# Fitting an antibody to a polar face of a DUF1540 protein

This site on the DUF1540 domain-containing protein from Clostridioides mangenotii mixes glutamates, asparagines and glutamines with a few nonpolar patches. A binder has to cover those patches while compensating the polar groups for the water they lose.

Target sequence: MSKINCNVTNCSYYDNNLCYAEKIYISGKSAKNSEGTNCSSFLEKEHYSRLTNNTNNGQTDLVCNVSYCEYNGEGDTCKLQNIQVEPKTEKPIMYSETYCGSYESRM

Starting antibody Fv: VH: EVQLLESGGGLVRPGGSLRLSCAASEFGFRRQNFVWVRQAPGKGLEWVSAIRGIDGDTYYADSVKSRFTISRDNSKNTLYLQMNSLRAEDTAVYYCARHPGGDPSIISLWGRGTLVTVSS VL: QSVLTQPPSVSAAPGQKVAVSCSGSSSNIGSNSVSWYQQLPGTAPKLLIYDNSNPKSGIPDRFSGSKSGTSATLGITGLQTGDEADYYCGTYDDSLNAFVFGGGTRLTVL

This is the structural model for those sequences.
């Protein structure tokens, strides 16, 4: 369980700088910088409505396969207790326009 | 390897001014959380200033408040520290550094430092 | 005066072990994760341990960290001459809204 800080304001799970999803996926298995990562759980609020009613205090199950990240742990985990998700564009319309702002290269 | 590269250090008289720069070449600069840390000769590390990536909020050590200003230029991927009314006790190596997003308890990346000497 | 308190120096022979203590308060170590930094002579600091006990990648297993209450400890076993450095603890302090460091500990390997 992790706290997911988020600036993707038009995501269905977003409210007040937090993610309210029960589980999210951070993808970009071979990403060599933060640009190659994404939040695969992004849902555009205009199409999928607000989905913030059922999350316990902003705690989220985080699955991350970004193997070149310093903080990636065994079994697709993240060693950080808090992460930050960011938009790549002003108003993302798909998950590939988001990224993990906590990524740091292990290499 | 990601690098933070400081410049702008040098010799200045008390009461003078300098502007330090820190160049970064990584995607997402505008969202990153930067800090300045200094180390006086033969002394320990001292946190000086920070700028929060998302909103640009700035924070300062009491020893430098009102005299130093942290800022950034997102078009140039460059962080600045404007130092005014310099005093002898500001003599130090100044490091540009960064937290991972969301975690202010970790300073994960450090530059090589630039020396500022304040002397008559 | 540093916010976090460390002994000024520690020493031990090659192959031995040492512990470096870091003492703080409820507003810093008591509330936030502790990180440790190594500064080799003439170089910039680098992150050694984060989140109390996680070594950064590339750091040997003989470096370890722990936290209890308002204190933290860096442990180094199997000492080598290349470990001679200054070691700093650091964390966020909620009351100061700032990152704070310990005063540093100089390790000598004799």
């Amino acid at each position: 369980m992790s706290k997911i800080n988020c600036n993707v304001t038009n995501c269905s799970y977003y409210d007040n700088n937090l993610c309210y999803a029960e589980k999210i996926y951070i993808s970009g298995k071979s990403a060599k910088n933060s640009e190659g990562t994404n939040c695969s759980s992004f849902l555009e609020k205009e199409h999928y409505s607000r989905l913030t009613n059922n999350t316990n205090n902003g705690q989220t199950d985080l699955v991350c396969n970004v193997s070149y990240c310093e903080y990636n742990g065994e079994g697709d985990t993240c060693k950080l207790q808090n992460i930050q998700v960011e938009p790549k564009t002003e108003k993302p319309i798909m998950y590939s326009e988001t990224y993990c702002g906590s990524y740091e290269s292990r290499m | 390897e990601v690098q933070l590269l400081e410049s702008g250090g040098g010799l200045v008289r008390p009461g003078g001014s300098l502007r330090l720069s820190c160049a970064a070449s990584e995607f997402g600069f505008r969202r990153q959380n930067f800090v300045w840390v200094r180390q006086a000769p033969g002394k320990g590390l001292e946190w000086v200033s920070a700028i929060r990536g998302i909103d640009g909020d700035t924070y300062y050590a009491d020893s430098v408040k009102s005299r130093f200003t942290i800022s950034r230029d997102n078009s140039k991927n460059t962080l600045y520290l404007q130092m005014n009314s310099l005093r002898a006790e500001d003599t130090a190596v100044y490091y540009c550094a960064r937290h991972p997003g969301g975690d202010p308890s970790i300073i994960s990346l450090w530059g090589r430092g630039t020396l500022v000497t304040v002397s008559s | 005066q540093s916010v976090l308190t460390q002994p000024p120096s520690v020493s031990a022979a090659p192959g031995q072990k040492v512990a470096v203590s870091c003492s703080g308060s409820s507003s810093n170590i008591g509330s936030n994760s502790v990180s440790w930094y190594q500064q080799l002579p003439g170089t910039a600091p680098k992150l050694l341990i984060y989140d109390n006990s996680n070594p950064k990648s590339g750091i040997p297993d003989r470096f370890s960290g722990s936290k209890s209450g308002t204190s933290a400890t860096l442990g180094i076993t199997g000492l080598q001459t290349g470990d001679e450095a200054d070691y700093y603890c650091g964390t966020y302090d909620d009351s100061l809204n700032a990152f704070v460091f310990g005063g540093g500990t100089r390790l000598t390997v004799l």

All structures and binding outcomes here were computed, and none came from an assay. Numbering runs sequentially along each chain. Binder residues are marked VH or VL, and unmarked residues belong to the target. At each step, a script edited the best design so far, called the parent.

## The charged contacts and the loops around them

Step 1 put phenylalanine in place of VH Arg98 and glutamate in place of VL Asp51. The parent was predicted to be the far better binder. VH Arg98, in CDR-H3, had formed a salt bridge with Glu104, while VL Asp51, in CDR-L2, had hydrogen-bonded to Gln81. The variant could not be placed reliably on the target. Losing the charge pair is a plausible cause, though neither edit was tested alone.

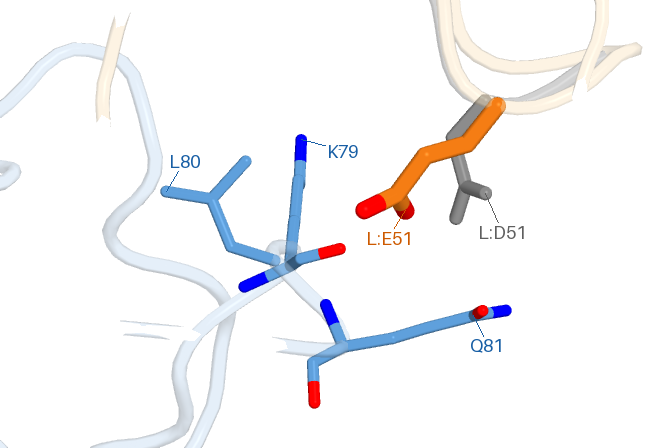
Glutamate in place of VL Asp51, overlaid on the parent's pose near Lys79, Leu80 and Gln81, with the old side chain gray, the new one orange and target residues blue. In every panel, a dashed line is a polar contact in that particular model; the text follows the consensus of the predictions, so the two can differ.

Step 2 put isoleucine in place of VH Arg31, alanine in place of VH Gly101 and histidine in place of VL Tyr50. The computed verdict was beneficial, and all three were kept. In CDR-H1, VH Ile31 gave up a salt bridge to Glu86 but lay against Glu86, Tyr99 and Gly101. VH Ala101 kept the backbone hydrogen bond to Ser102 and added contact with Gln84. The framework histidine stayed on Tyr71 and hydrogen-bonded to Glu70. Together, these gains may have outweighed the lost salt bridge and the loss of VL Asp51's bond to Gln81.

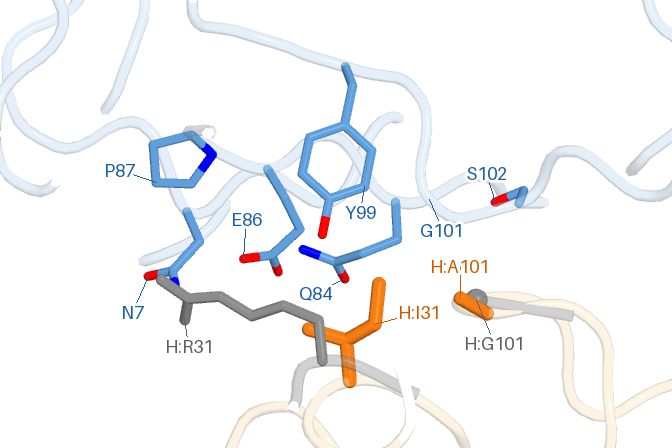
Isoleucine in place of VH Arg31 and alanine in place of VH Gly101, near Gln84, Glu86, Tyr99 and Ser102.

Step 3 put serine in place of VH Asp103 and proline in place of VL Asn32. Predicted recognition deteriorated. The CDR-H3 aspartate had hydrogen-bonded to the backbones of Gln81 and Asn82, whereas serine reached only Asn82. In CDR-L1, proline lost the asparagine's bond to Gln81, and neighbouring VL Ser33 also let go, suggesting that a small polar network had unravelled.

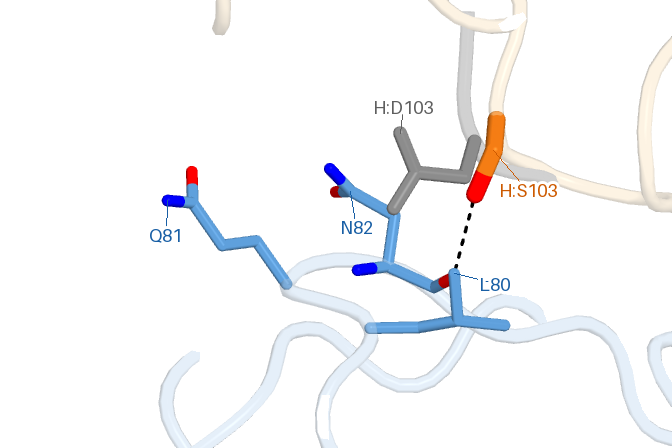
Serine in place of VH Asp103, near Leu80, Gln81 and Asn82.

Step 4 put lysine in place of VH Ala101 and serine in place of VH Pro104. The parent was expected to bind far better. The alanine had sat against Gln84 and Ser102, while the proline only grazed Asn82. No dependable binding arrangement emerged, so crowding by lysine or a loosened CDR-H3 remained conjecture.

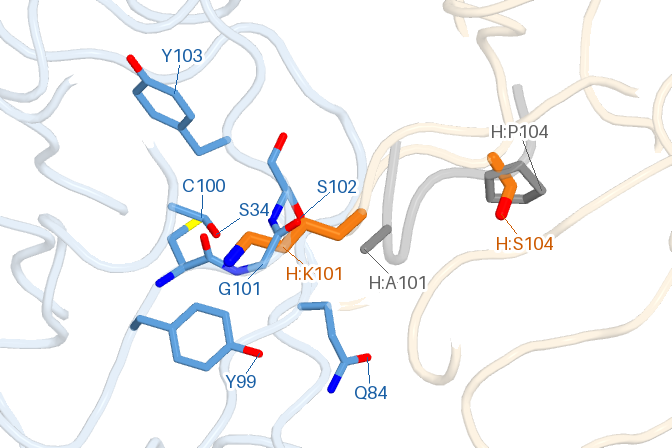
Lysine in place of VH Ala101 and serine in place of VH Pro104, overlaid on the parent's pose near Gln84, Tyr99 and Ser102.

Step 5 put lysine in place of VH Gln32 and serine in place of VL Asp51. The pair was predicted to be beneficial and was carried forward. VL Ser51 kept the aspartate's contact with Lys79 and added a hydrogen bond to its backbone. The CDR-H1 lysine, like glutamine, merely brushed Gly101. Both edits made the binder more positive, which may have suited this glutamate-rich site.

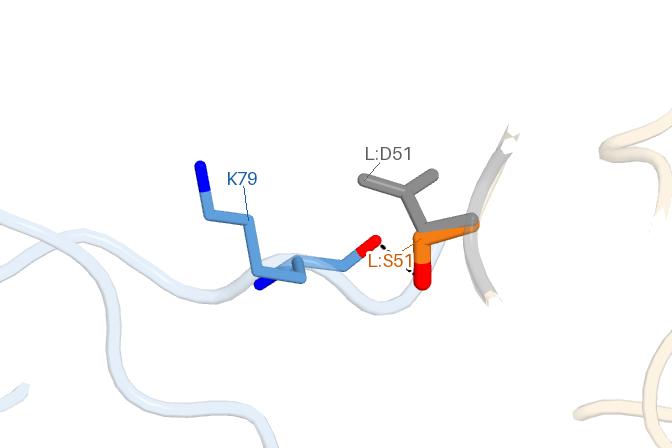
Serine in place of VL Asp51, beside Lys79.

## CDR-H3 and the patch at Tyr71 and Leu80

Step 6 put phenylalanine in place of VH Pro100 and serine in place of VH Gly102. Modelled recognition deteriorated sharply, leaving no trustworthy complex. The proline had rested on Tyr71, Leu80 and Glu104, and the glycine had skimmed Asn5 and the strand from Asn82 to Gln84. Either enlargement could have exceeded the room available.

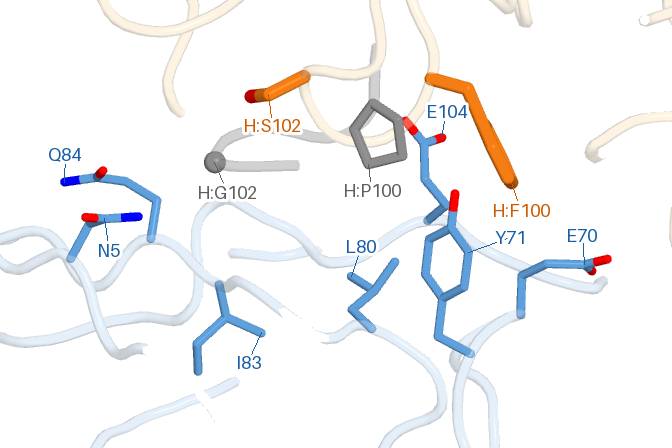
Phenylalanine in place of VH Pro100 and serine in place of VH Gly102, near Asn5, Tyr71, Leu80 and Gln84.

Step 7 put valine in place of VH Pro100 and aspartate in place of VH Pro104. The variant was predicted to outperform the parent and replaced it. Valine still covered Tyr71 and Leu80, though not Glu104, and VH Asp104 made no lasting contact. VH Gly102 gained a backbone hydrogen bond to Asn5, and VH Asp103 gained a bond to Asn82 while leaving Leu80 and Gln81. Removing two prolines may have let the loop settle differently, offsetting a lost salt bridge between VH Arg30 and Glu86.

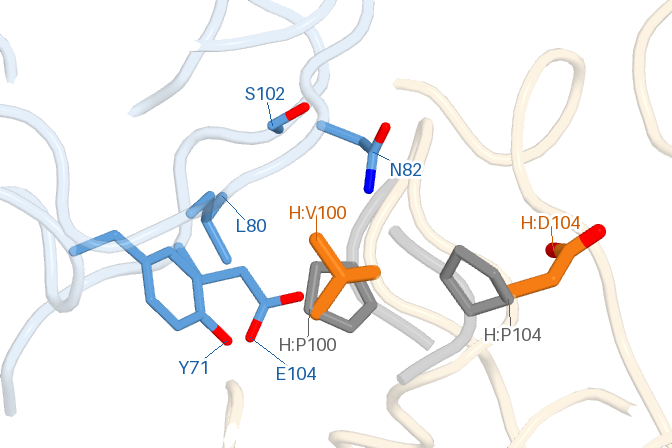
Valine in place of VH Pro100 and aspartate in place of VH Pro104, near Tyr71, Leu80 and Asn82.

Step 8 put glutamate in place of VH Ile31 and leucine in place of VH Val100. The computed effect was detrimental. Leucine retained Tyr71 and Leu80 and also reached Glu104. The glutamate hydrogen-bonded to Tyr99 but brought a negative charge against Glu86, where isoleucine had been neutral. Repulsion seems the likelier cause, although leucine's share was not isolated.

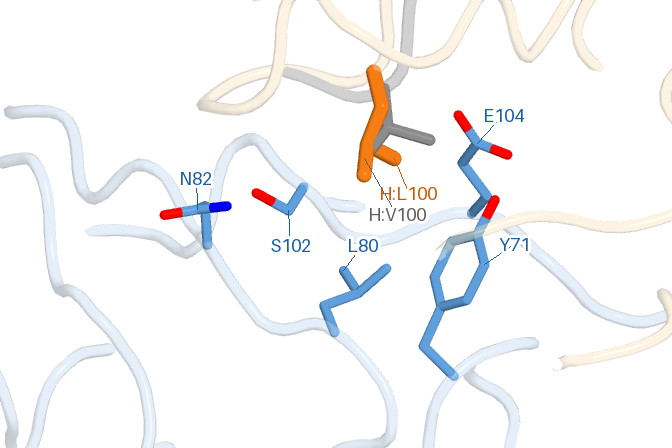
Leucine in place of VH Val100, near Tyr71, Leu80 and Glu104.

## The target's amides and the light chain edge

Step 9 put glutamine in place of VH Asp103 and asparagine in place of VL Lys56. Recognition was predicted to fall steeply. The aspartate had bonded to Asn82, and the CDR-L2 lysine had lain against Glu70. The variant's placement was too uncertain to show which loss mattered.

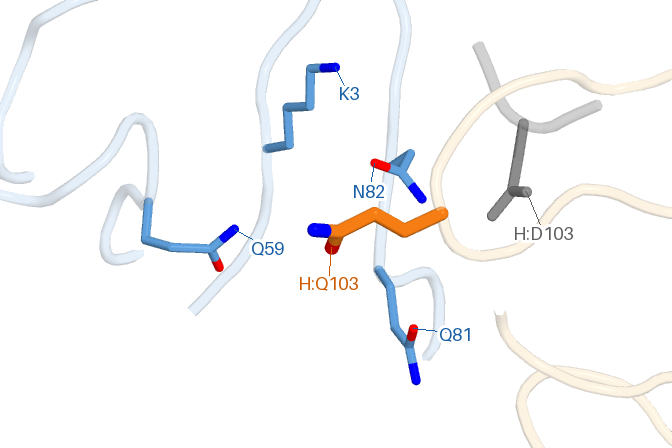
Glutamine in place of VH Asp103, overlaid on the parent's pose near Gln81 and Asn82.

Step 10 put valine in place of VH Asp103 and glycine in place of VL Ser33. The parent remained much the better predicted binder. Valine, whose side chain cannot hydrogen-bond, left Asn82 for Gln81, while glycine gave up only a faint touch on Gln81. CDR-H3 also lost its backbone bonds to Ser102 and Asn5, and new bonds from VH Lys32 and VH Asp104 apparently could not compensate.

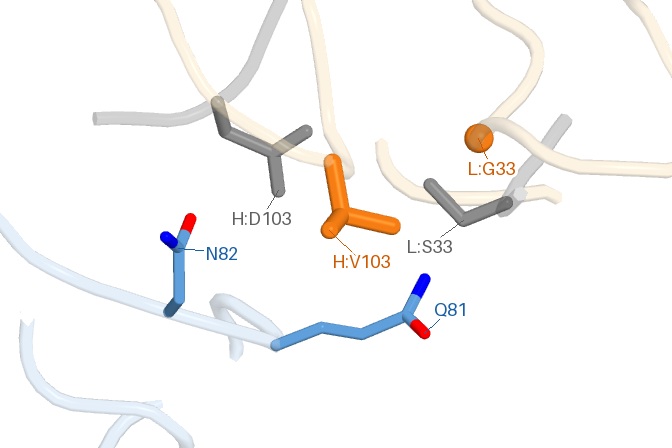
Valine in place of VH Asp103 and glycine in place of VL Ser33, near Gln81 and Asn82.

Step 11 put threonine in place of VH Ile31 and arginine in place of VL Lys56. The modelled effect was inconsequential, so the parent stayed. Arginine added salt bridges to Glu70 and Glu104. Threonine kept Glu86 but lost Tyr99 and Gly101, and VH Val100 slipped off Tyr71. Gains and losses may have cancelled.

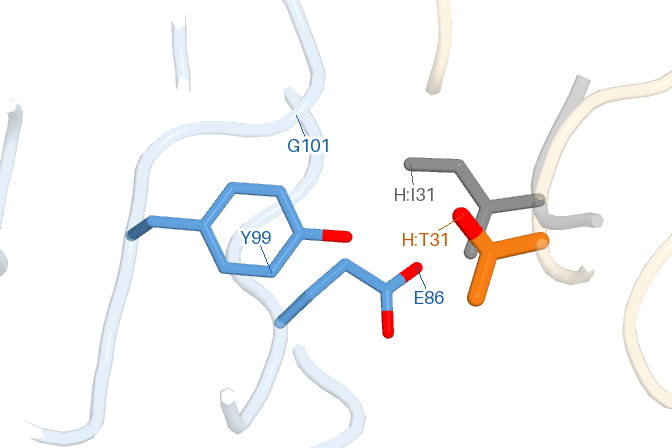
Threonine in place of VH Ile31, near Glu86, Tyr99 and Gly101.

Step 12 put tyrosine in place of both VH Gly102 and VL His50. Computed recognition worsened greatly. The VL reversion kept Tyr71 and added Lys79. VH Tyr102 leaned on Asn5 and Gln84, but the backbone bond to Asn5 vanished, as did VH Asp103's bond to Asn82. The bulky ring probably displaced the loop from its polar partners.

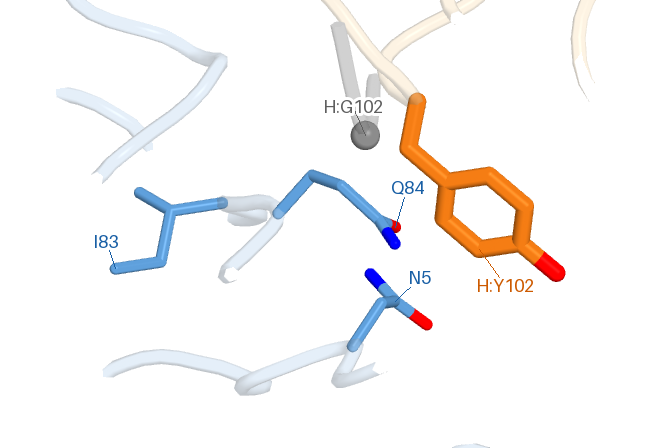
Tyrosine in place of VH Gly102, near Asn5, Ile83 and Gln84.

## The nonpolar contacts and the rim

Step 13 put serine in place of both VH Lys32 and VH Val100. The parent was modelled as by far the stronger binder. The lysine had only a marginal contact with Gly101 to lose, whereas VH Ser100 left Tyr71 and scarcely reached Leu80. Lost nonpolar packing is the natural explanation, though the missing positive charge could have contributed.

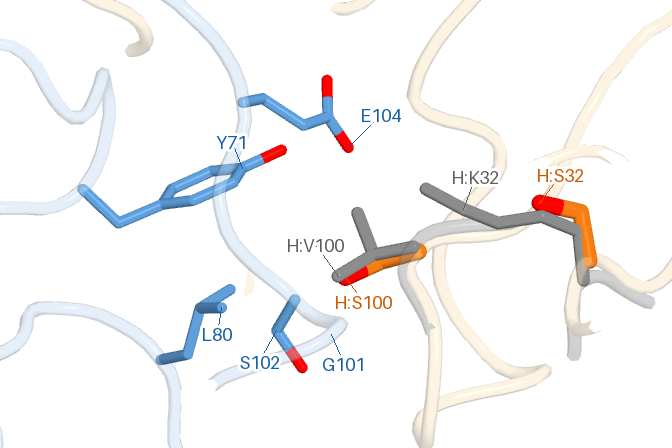
Serine in place of VH Val100 and VH Lys32, near Tyr71, Leu80 and Gly101.

Step 14 put glycine in place of VH Ile54 and aspartate in place of VL Ser51. The predicted verdict was about neutral, and neither was kept. Both old residues made only glancing contacts in this parent. The CDR-H2 glycine had no steady partner, while the aspartate hydrogen-bonded to the backbone of Gln81. This cautions against crediting serine alone for step 5.

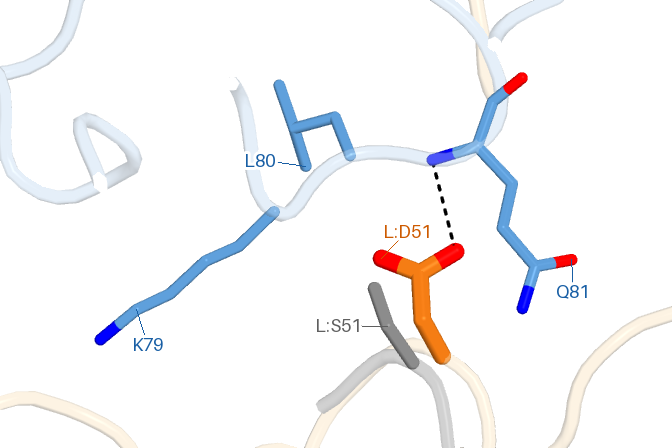
Aspartate in place of VL Ser51, near Lys79, Leu80 and Gln81.

Step 15 put phenylalanine in place of VH Ile31 and isoleucine in place of VH Asp103. Expected recognition dropped severely. Phenylalanine stayed on Glu86 but exchanged Tyr99 and Gly101 for Asn7 and Pro87. VH Ile103 moved from Asn82 to Gln81, and the loop's backbone bonds to Ser102 and Asn5 disappeared. The resemblance to step 10 suggests that the aspartate helped position CDR-H3.

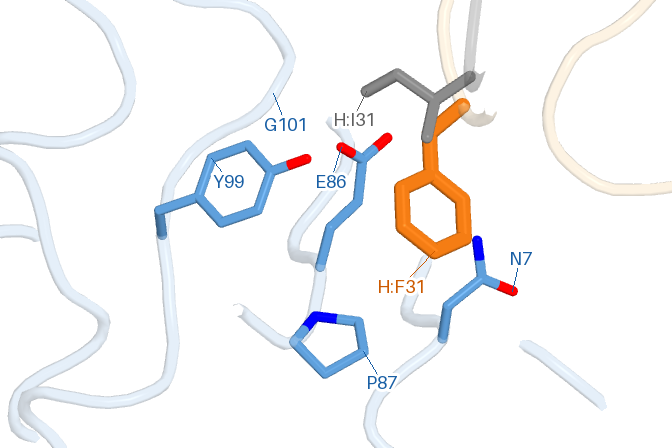
Phenylalanine in place of VH Ile31, near Asn7, Glu86, Pro87 and Tyr99.

Step 16 put tyrosine in place of VH Phe27 and glutamine in place of VL Ser57. The variant roughly matched the parent in predicted binding and was not adopted. The CDR-H1 tyrosine kept Glu35 but lost Ser34 and Tyr99. The CDR-L2 glutamine preserved the backbone bond to Glu70 and traded serine's side-chain bond for packing against Glu70 and Arg106, apparently an even exchange overall.

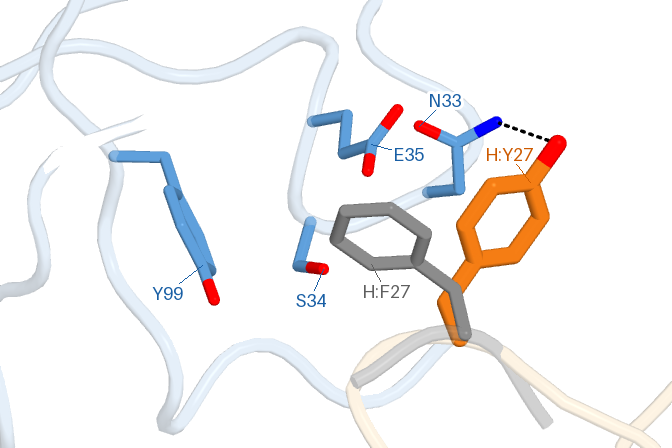
Tyrosine in place of VH Phe27, near Ser34, Glu35 and Tyr99.

## The whole interface

The best design came from step 7 and was predicted to bind far better than the start, with a confidently modelled interface. It carried VH Ile31, VH Lys32, VH Val100, VH Ala101, VH Asp104, VL His50 and VL Ser51.

Final design: VH: EVQLLESGGGLVRPGGSLRLSCAASEFGFRIKNFVWVRQAPGKGLEWVSAIRGIDGDTYYADSVKSRFTISRDNSKNTLYLQMNSLRAEDTAVYYCARHVAGDDSIISLWGRGTLVTVSS VL: QSVLTQPPSVSAAPGQKVAVSCSGSSSNIGSNSVSWYQQLPGTAPKLLIHSNSNPKSGIPDRFSGSKSGTSATLGITGLQTGDEADYYCGTYDDSLNAFVFGGGTRLTVL

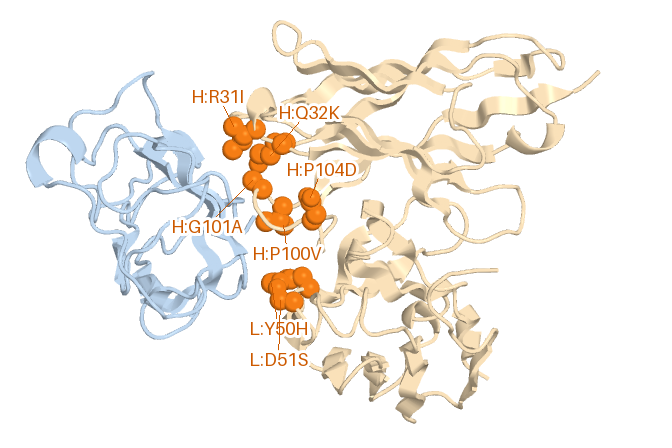
The final complex, with the target pale blue, the binder pale orange and side chains that differ from the start as orange spheres.

Since edits always came in groups, preferences at single positions are inferences. The predictions favor an interface centred on CDR-H3, with VH Arg98 and VH Ser108 engaging Glu104 and a compact nonpolar side chain at VH 100 covering Tyr71 and Leu80. They favor small residues at VH 101 and VH 102, whose backbones bond to Ser102 and Asn5, and aspartate at VH 103 facing Asn82.

Around that centre, they favor isoleucine at VH 31 and an aromatic ring at VH 27, with VL His50 on Tyr71 and VL 56 and VL 57 meeting Glu70. The rim appeared more tolerant than the centre. The changes to avoid are an acid beside Glu86, bulk at VH 101 or VH 102, an aromatic or small polar residue at VH 100, and removal of VH Arg98 or VH Asp103.